How do you get a helical minibinder to grip a surface where greasy side chains sit among lysine, arginine, histidine and small polar groups? Covering the greasy ones pays, but every polar group that loses its water needs a new partner. The target here is a LysR family transcriptional regulator from Pseudomonadota, possibly just one domain of it. Nothing has been measured: all the structures and effects below come from structure prediction.

Target: MEIDEDMTLKKIQTVLAFMRCGNLSKTAAEMQLSNVSVHKALHSLESALRCPLFKNEGRNLIPLKSAYVFEERAQKIVQDIFITVNKTREA

Starting binder, with 87 residues: SPNGFSEKELSLYAAFLEYLRDQVKKDSAEVADLLLKLARMLKEGASREEILEQIEKIEKAVEKDVEKLPEEAKKMIKQVVQELKNN

Backbone model:
């Protein structure tokens, strides 16, 4: 099983930033992206996973249970990437 | 694609337009309906000329309802339509 090419580290980090920030505008500011680009990243990652992570509720974009599962696992992946970079540079 | 975007990119823009429709539907039914129609046109493979015509209708409706629409929604509408025009 291959990881979908549209599942990029930047999109993963964008989803994690959204989980921390709680809305598109704050996420866009943190990631230095437009609101359109943040929304596209979230939706693109859902498509790559073939699994919804968020739902529209009124004017809010609300995390589903799947988003919390993804967040827990993805945080560890991102952390391990940073550890790998640091360990490689210390070699 | 007749629009210079891949089907995946068009689907992402359509999803954002549906999100915007939900943001504004209580403020302007006309703007909301036009945004949703544009989203459907993108998913159905409408021509670039048809897309630009729909964008013009959206821009005119936004200007007409400028005082009724939230500032952030107007900003996001301007961003997405400009990106669609820049292809």
């Amino acid at each position: 099983m291959e990881i979908d090419e549209d599942m990029t580290l930047k999109k993963i980090q964008t989803v994690l930033a959204f989980m921390r920030c709680g809305n598109l505008s704050k996420t866009a500011a943190e990631m230095q992206l437009s609101n359109v680009s943040v929304h596209k990243a979230l939706h693109s990652l859902e498509s790559a996973l073939r699994c919804p992570l968020f739902k529209n509720e009124g004017r809010n974009l609300i995390p589903l249970k799947s988003a919390y599962v993804f967040e827990e696992r993805a945080q560890k992946i991102v952390q391990d990437i940073f550890i790998t970079v640091n360990k490689t540079r210390e070699a | 694609s007749p629009n210079g975007f891949s089907e995946k990119e068009l689907s992402l823009y359509a999803a954002f337009l549906e999100y915007l429709r939900d943001q504004v539907k209580k403020d302007s039914a006309e703007v909301a309906d036009l945004l949703l129609k544009l989203a459907r046109m993108l998913k159905e493979g409408a021509s670039r000329e048809e897309i630009l015509e729909q964008i013009e209708k959206i821009e005119k409706a936004v200007e007409k309802d400028v005082e009724k629409l939230p500032e952030e929604a107007k900003k996001m509408i301007k961003q997405v339509v400009q990106e669609l025009k820049n292809n």

The binder meets the target with its first and fourth helices. Each round mutates the current lead, initially this starting binder, and is compared with it.

Round 1 puts leucine in place of the binder's Tyr19, which rests against the target's Leu24 and His39 from the first helix. Predicted binding is sharply reduced, and no reliable complex emerges. Leucine probably lacks the reach and flat face that a ring offers this patch.

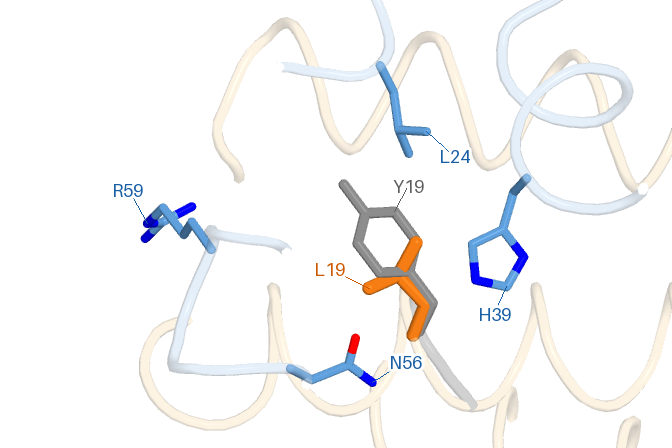
Leucine at position 19 near the target's Leu24 and His39, with the old side chain gray, the new one orange and target residues blue. These views use one predicted model apiece and draw its polar contacts as dashes; the description keeps to bonds found in a majority of the models.

Round 2 combines tyrosine in place of Asp27, which forms a salt bridge with the target's Arg59, and glutamate in place of Pro70, a loop residue grazing the same arginine. The pair is strongly disfavored by the calculation. With no trustworthy pose, I can't say whether the bulky ring or the altered loop matters more.

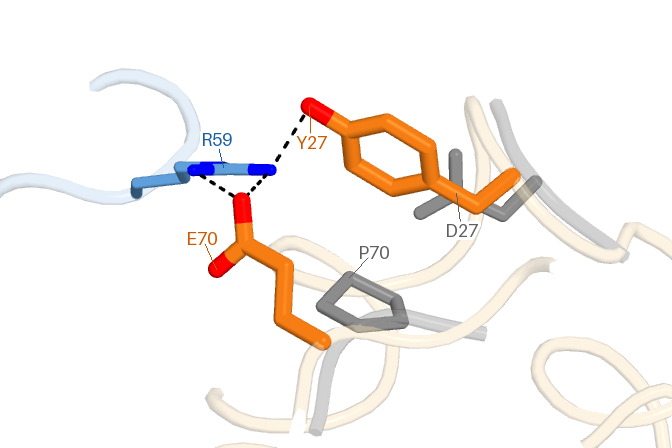
Tyrosine at 27 and glutamate at 70, with the target's Arg59.

Round 3 tries tryptophan in place of Val80, a fourth-helix residue just brushing the target's Val36. This is a much poorer predicted binder, with no settled docking. There may simply be too little room for an indole.

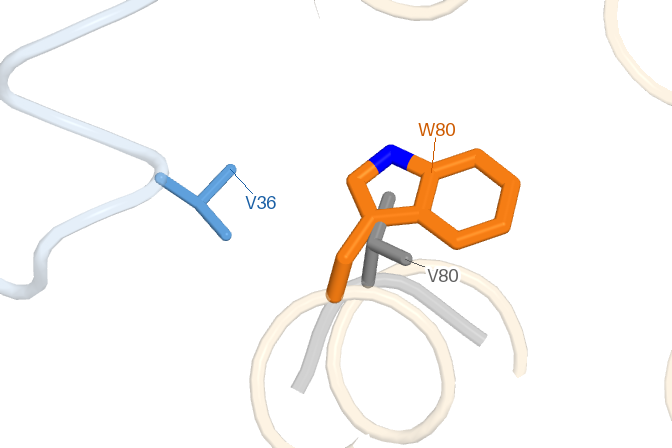
Tryptophan at 80 beside the target's Val36.

Round 4 has isoleucine in place of both Tyr13 and Glu83. The tyrosine covers the target's Val36 and Lys40 and hydrogen-bonds to the lysine, while the glutamate forms a salt bridge with it. The variant is predicted to bind far worse and finds no convincing pose. Plausibly, Lys40 suffers from having hydrocarbon where its polar partners were.

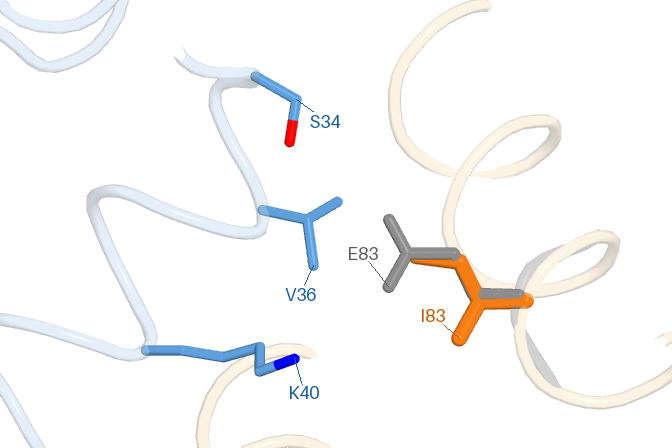
Isoleucine at 83, overlaid on the lead's pose, with the target's Ser34, Val36 and Lys40.

Round 5 brings leucine in place of Gln23, which lies against the target's Arg59 and hydrogen-bonds to its backbone, and methionine in place of Glu83, the partner of Lys40. Predicted binding is greatly reduced, leaving the placement uncertain. Neither newcomer can reproduce the polar contact it replaces, so either could be responsible.

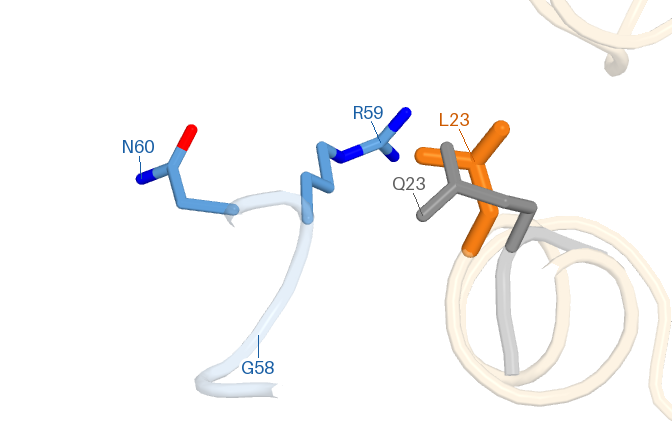
Leucine at 23 by the target's Gly58, Arg59 and Asn60.

Round 6 tests asparagine alone in place of Tyr13, the ring over the target's Val36 and Lys40. Predicted binding is essentially unchanged, and the lead stays. Asparagine keeps a hydrogen bond to Lys40 without the packing, while binder Ala15 and Asp22 lose contact with target His43 and Asn56. The ring looks dispensable, at least when a polar group remains.

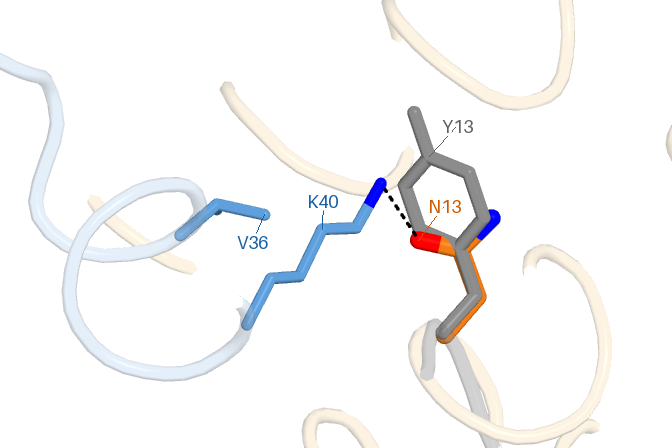
Asparagine at 13 with the target's Val36 and Lys40.

Round 7 uses tryptophan in place of Phe16, which sits on the target's Val36 and His39, and leucine in place of Glu83, the acid paired with Lys40. The calculation heavily disfavors this variant and cannot place it with confidence. The larger ring might crowd the interface, but the missing acid could be explanation enough.

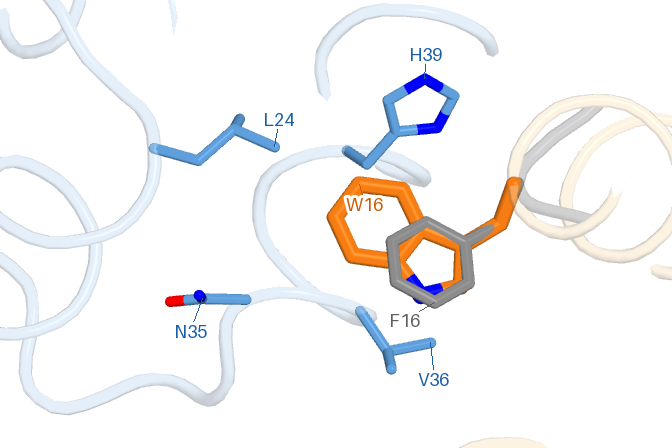
Tryptophan at 16, overlaid on the lead's pose, among the target's Leu24, Asn35, Val36 and His39.

Round 8 pairs phenylalanine in place of Tyr19, the ring on the target's Leu24 and His39, with glutamate in place of Gln79, which only skims the target's Ser34, Asn35 and Val36 from the fourth helix. The result is a much better predicted binder and becomes the current lead.

Phe19 keeps the old packing and adds the target's Leu61. Glu79 leans on Ser34 and hydrogen-bonds to both the side chain and backbone of Asn35. Binder Val80 now packs against Val36 and Glu83 bonds to Ser34, though Asp22 lets go of Asn56. Dropping the hydroxyl may suit a greasy patch, and a carboxylate is a good acceptor for backbone NH groups, but the credit can't be divided.

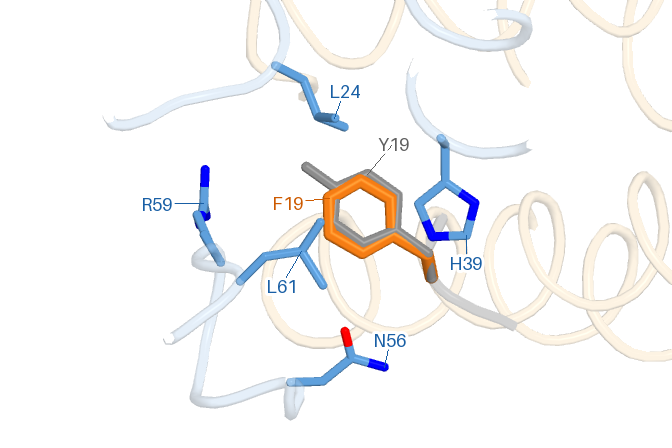
Phenylalanine at 19 with the target's Leu24, His39 and Leu61.

Round 9 isolates methionine in place of Glu83, which now engages the target's Ser34 as well as Lys40. Predicted binding is reduced by a wide margin. Methionine settles against Val36, but the polar contacts vanish, as does binder Tyr13's hydrogen bond to Lys40. Extra packing apparently cannot pay for an unpartnered lysine, which may also account for rounds 4, 5 and 7.

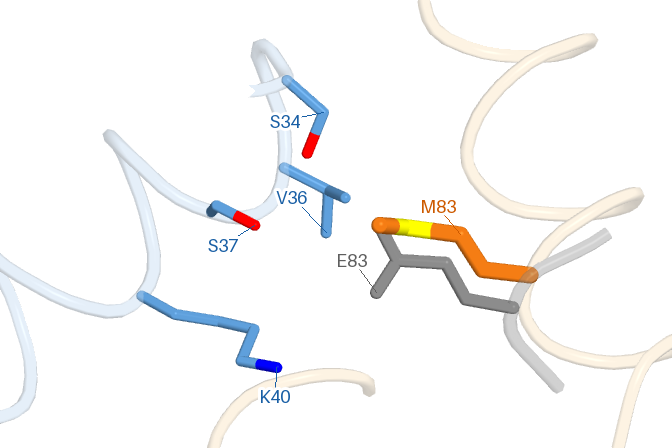
Methionine at 83 near the target's Ser34, Val36 and Lys40.

Round 10 puts phenylalanine in place of Leu12, which contacts the target's Lys40, His43 and Ser44, and asparagine in place of Asp27, the salt-bridge partner of Arg59. This one is predicted to bind much worse. Phe12 touches the same residues and Asn27 still hydrogen-bonds to Arg59, so the contacts explain little. A large ring on a polar patch, or the lost charge, may be the cost.

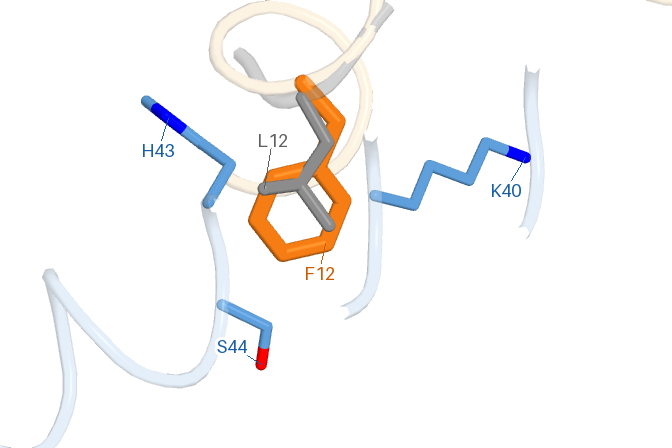
Phenylalanine at 12 against the target's Lys40, His43 and Ser44.

Round 11 tries glutamine in place of Glu83, removing the charge but keeping the shape that reaches the target's Ser34 and Lys40. It is a poorer predicted binder, though by less than the methionine variant. Gln83 holds Ser34 and touches Val36, but the salt bridge is gone. Binder Glu79 gains a bond to the Val36 backbone, and Phe19 slips off Leu61. Polarity seems to do part of the job at 83, and charge the rest.

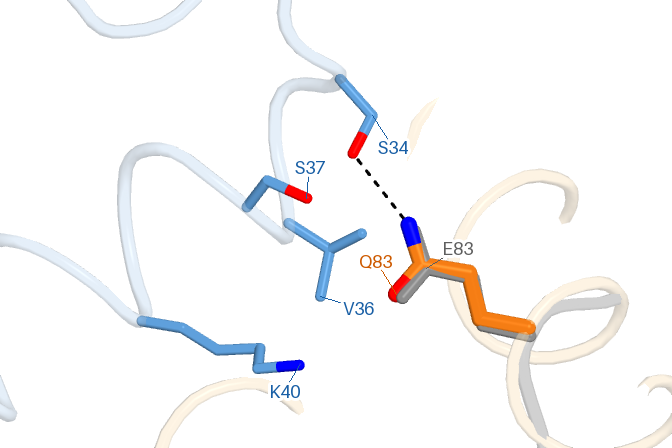
Glutamine at 83 with the target's Ser34, Val36 and Lys40.

Round 12 has asparagine in place of Glu79, which rests on the target's Ser34 and hydrogen-bonds to Asn35. Predicted binding is drastically reduced, with no dependable pose. Shorter and neutral, asparagine probably cannot make the same bonds.

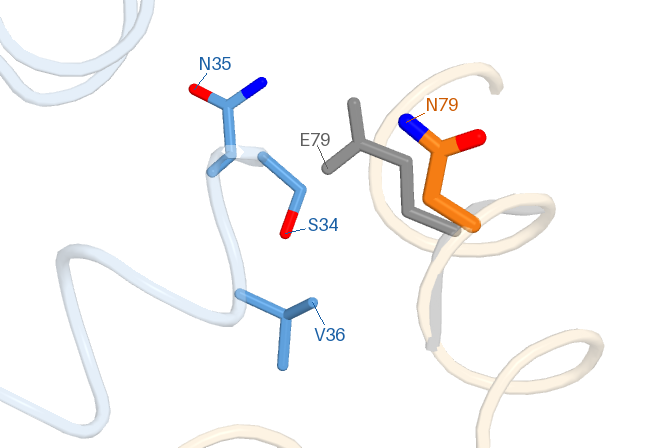
Asparagine at 79, overlaid on the lead's pose, by the target's Ser34, Asn35 and Val36.

Round 13 combines alanine in place of Lys8, salt-bridged to the target's Asp6, with aspartate in place of Tyr13, over Val36 and Lys40. The calculation has no real preference, so neither is kept. Ala8 makes no lasting contact, while Asp13 forms a salt bridge with Lys40. Binder Glu79 picks up the Val36 backbone, Ala15 leaves His43, and Glu83 leaves Ser34. Either the original contacts matter little or gains and losses cancel.

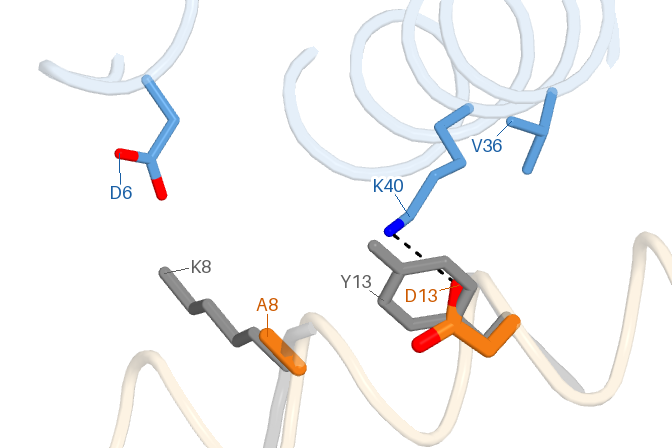
Alanine at 8 and aspartate at 13, with the target's Asp6, Val36 and Lys40.

Round 14 tests isoleucine in place of Glu79, the hydrogen-bond partner of the target's Asn35. It is strongly disfavored by the calculation, and the docking becomes unreliable. A branched hydrocarbon presumably leaves those backbone and side-chain donors unsatisfied.

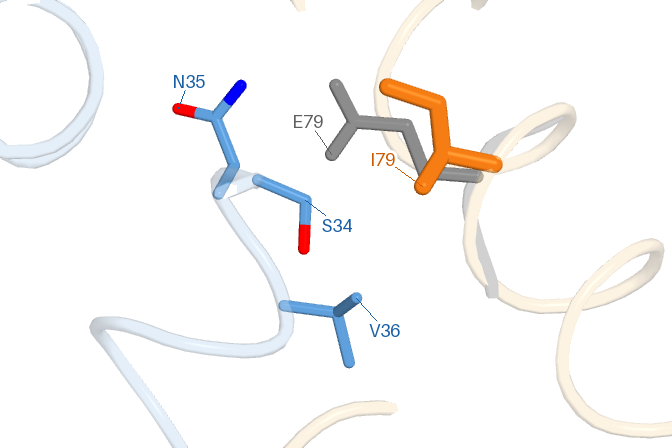
Isoleucine at 79, overlaid on the lead's pose, near the target's Ser34, Asn35 and Val36.

Round 15 brings aspartate in place of Ser11, which has no regular target contact, and glutamate in place of Leu12, on the target's Lys40, His43 and Ser44. Predicted binding is improved, and both mutations enter the current lead.

Asp11 hydrogen-bonds to His43, and Glu12 lies along Lys40 and His43. Binder Lys8 bonds to Ser44 but comes near the target's like-charged Lys11, Asp22 regains Asn56, and Glu83 loses Ser34. Acids plausibly suit this lysine and histidine surface, although neither mutation is tested alone.

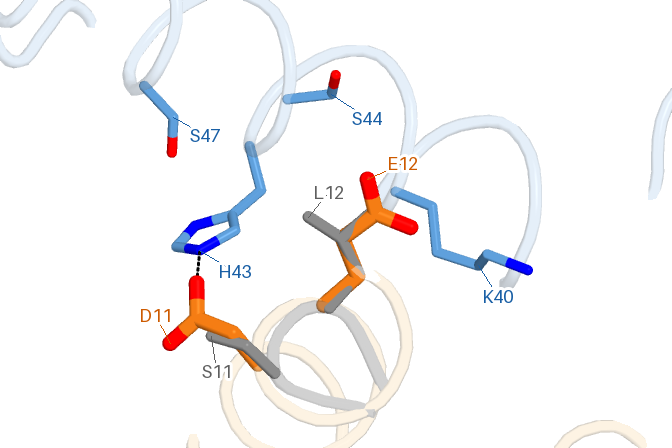
Aspartate at 11 and glutamate at 12, with the target's Lys40, His43 and Ser44.

Round 16 uses aspartate in place of Glu12, which lies on the target's Lys40 and His43, and glycine in place of Asp27, paired with Arg59. Predicted binding stays about level, and the lead stands. Asp12 touches Lys40 and Ser44 and takes over the His43 hydrogen bond from binder Asp11, while Lys8 moves away from the target's Ser44 and Lys11. Gly27 contributes no steady contact, but binder Pro70 now packs against Arg59. That salt bridge appears expendable here, pointing suspicion in round 10 toward Phe12.

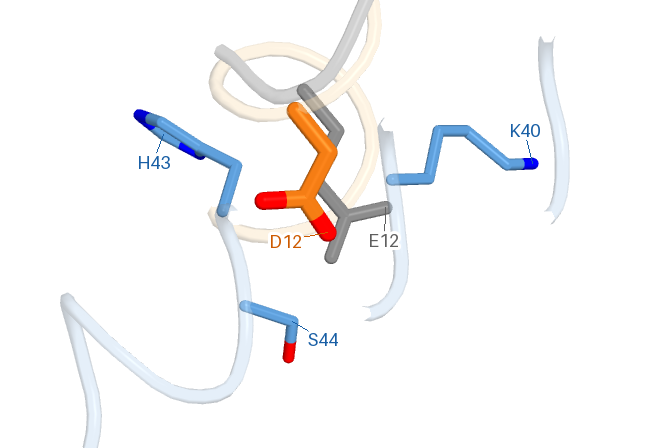
Aspartate at 12 with the target's Lys40, His43 and Ser44.

Round 17 puts methionine in place of Glu12, beside the target's Lys40 and His43, and leucine in place of Glu79, now bonded to Asn35 and the Val36 backbone. The variant is predicted to bind far worse and has no credible pose. Given rounds 12 and 14, losing Glu79 could suffice, so we learn little about methionine.

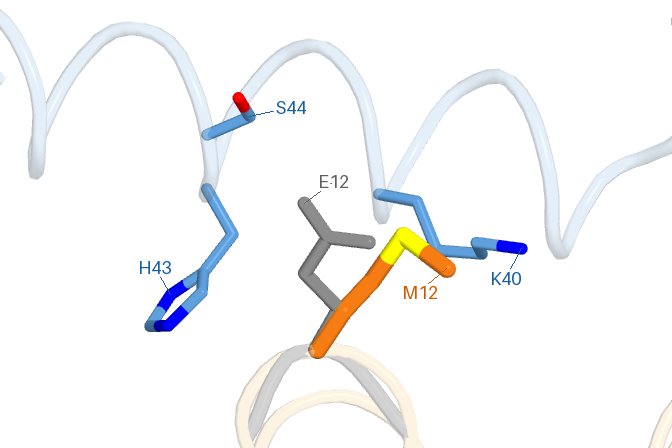
Methionine at 12, overlaid on the lead's pose, by the target's Lys40, His43 and Ser44.

Round 18 tries alanine in place of Leu20, a first-helix residue with no consistent target contact. It is favored by the calculation and becomes the current lead. Ala20 doesn't engage the target either. Binder Glu79 adds packing against Ser34 and Asn35, while Asp22 loses Asn56 and a backbone hydrogen bond between Gln23 and the target's Arg59 drops out. The helices may settle differently, but the contacts offer no clear explanation.

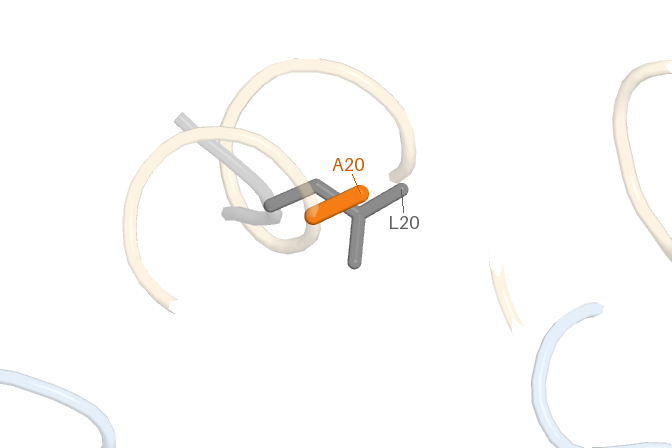
Alanine in place of Leu20, with no target residue close enough to draw.

That design is the best overall, carrying Asp11, Glu12, Phe19, Ala20 and Glu79. It is a far better predicted binder than the start, with a confidently modelled interface.

Final binder: SPNGFSEKELDEYAAFLEFARDQVKKDSAEVADLLLKLARMLKEGASREEILEQIEKIEKAVEKDVEKLPEEAKKMIKEVVQELKNN

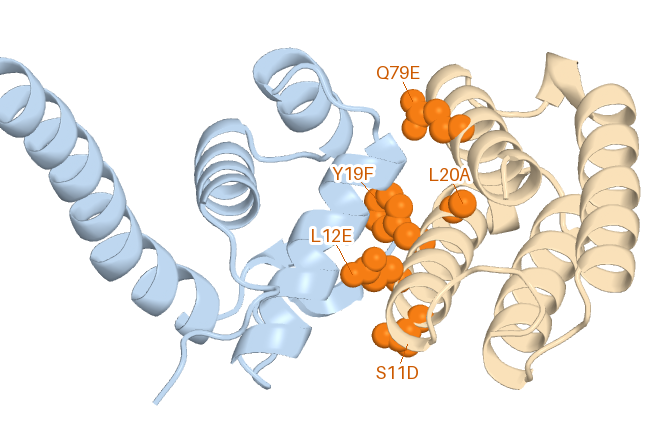
The final complex, with the target pale blue, the binder pale orange and the mutated side chains as orange spheres.

For this target, the predictions favor an aromatic center flanked by acids. Binder Phe19 covers the target's Leu24, His39 and Leu61, with Phe16 and Val80 on Val36. The clearest preferences are glutamate at 79, for Asn35 and the backbone there, and glutamate at 83, for Lys40. Acids at 11 and 12 are favored as a pair near His43 and Lys40, as is alanine at 20, away from the interface. Binder Gln23, Glu72 and Met76 complete the contact at the target's Arg59, Ser25 and Asn35, though their individual value is untested.

Position 13 tolerates smaller polar partners for Lys40, and the salt bridges from 8 and 27 look optional. The calculations argue against uncharged replacements for Glu79 or Glu83, leucine at 19 and tryptophan at 80. Larger rings at 12, 16 and 27 are suspect too, but appear only alongside other mutations.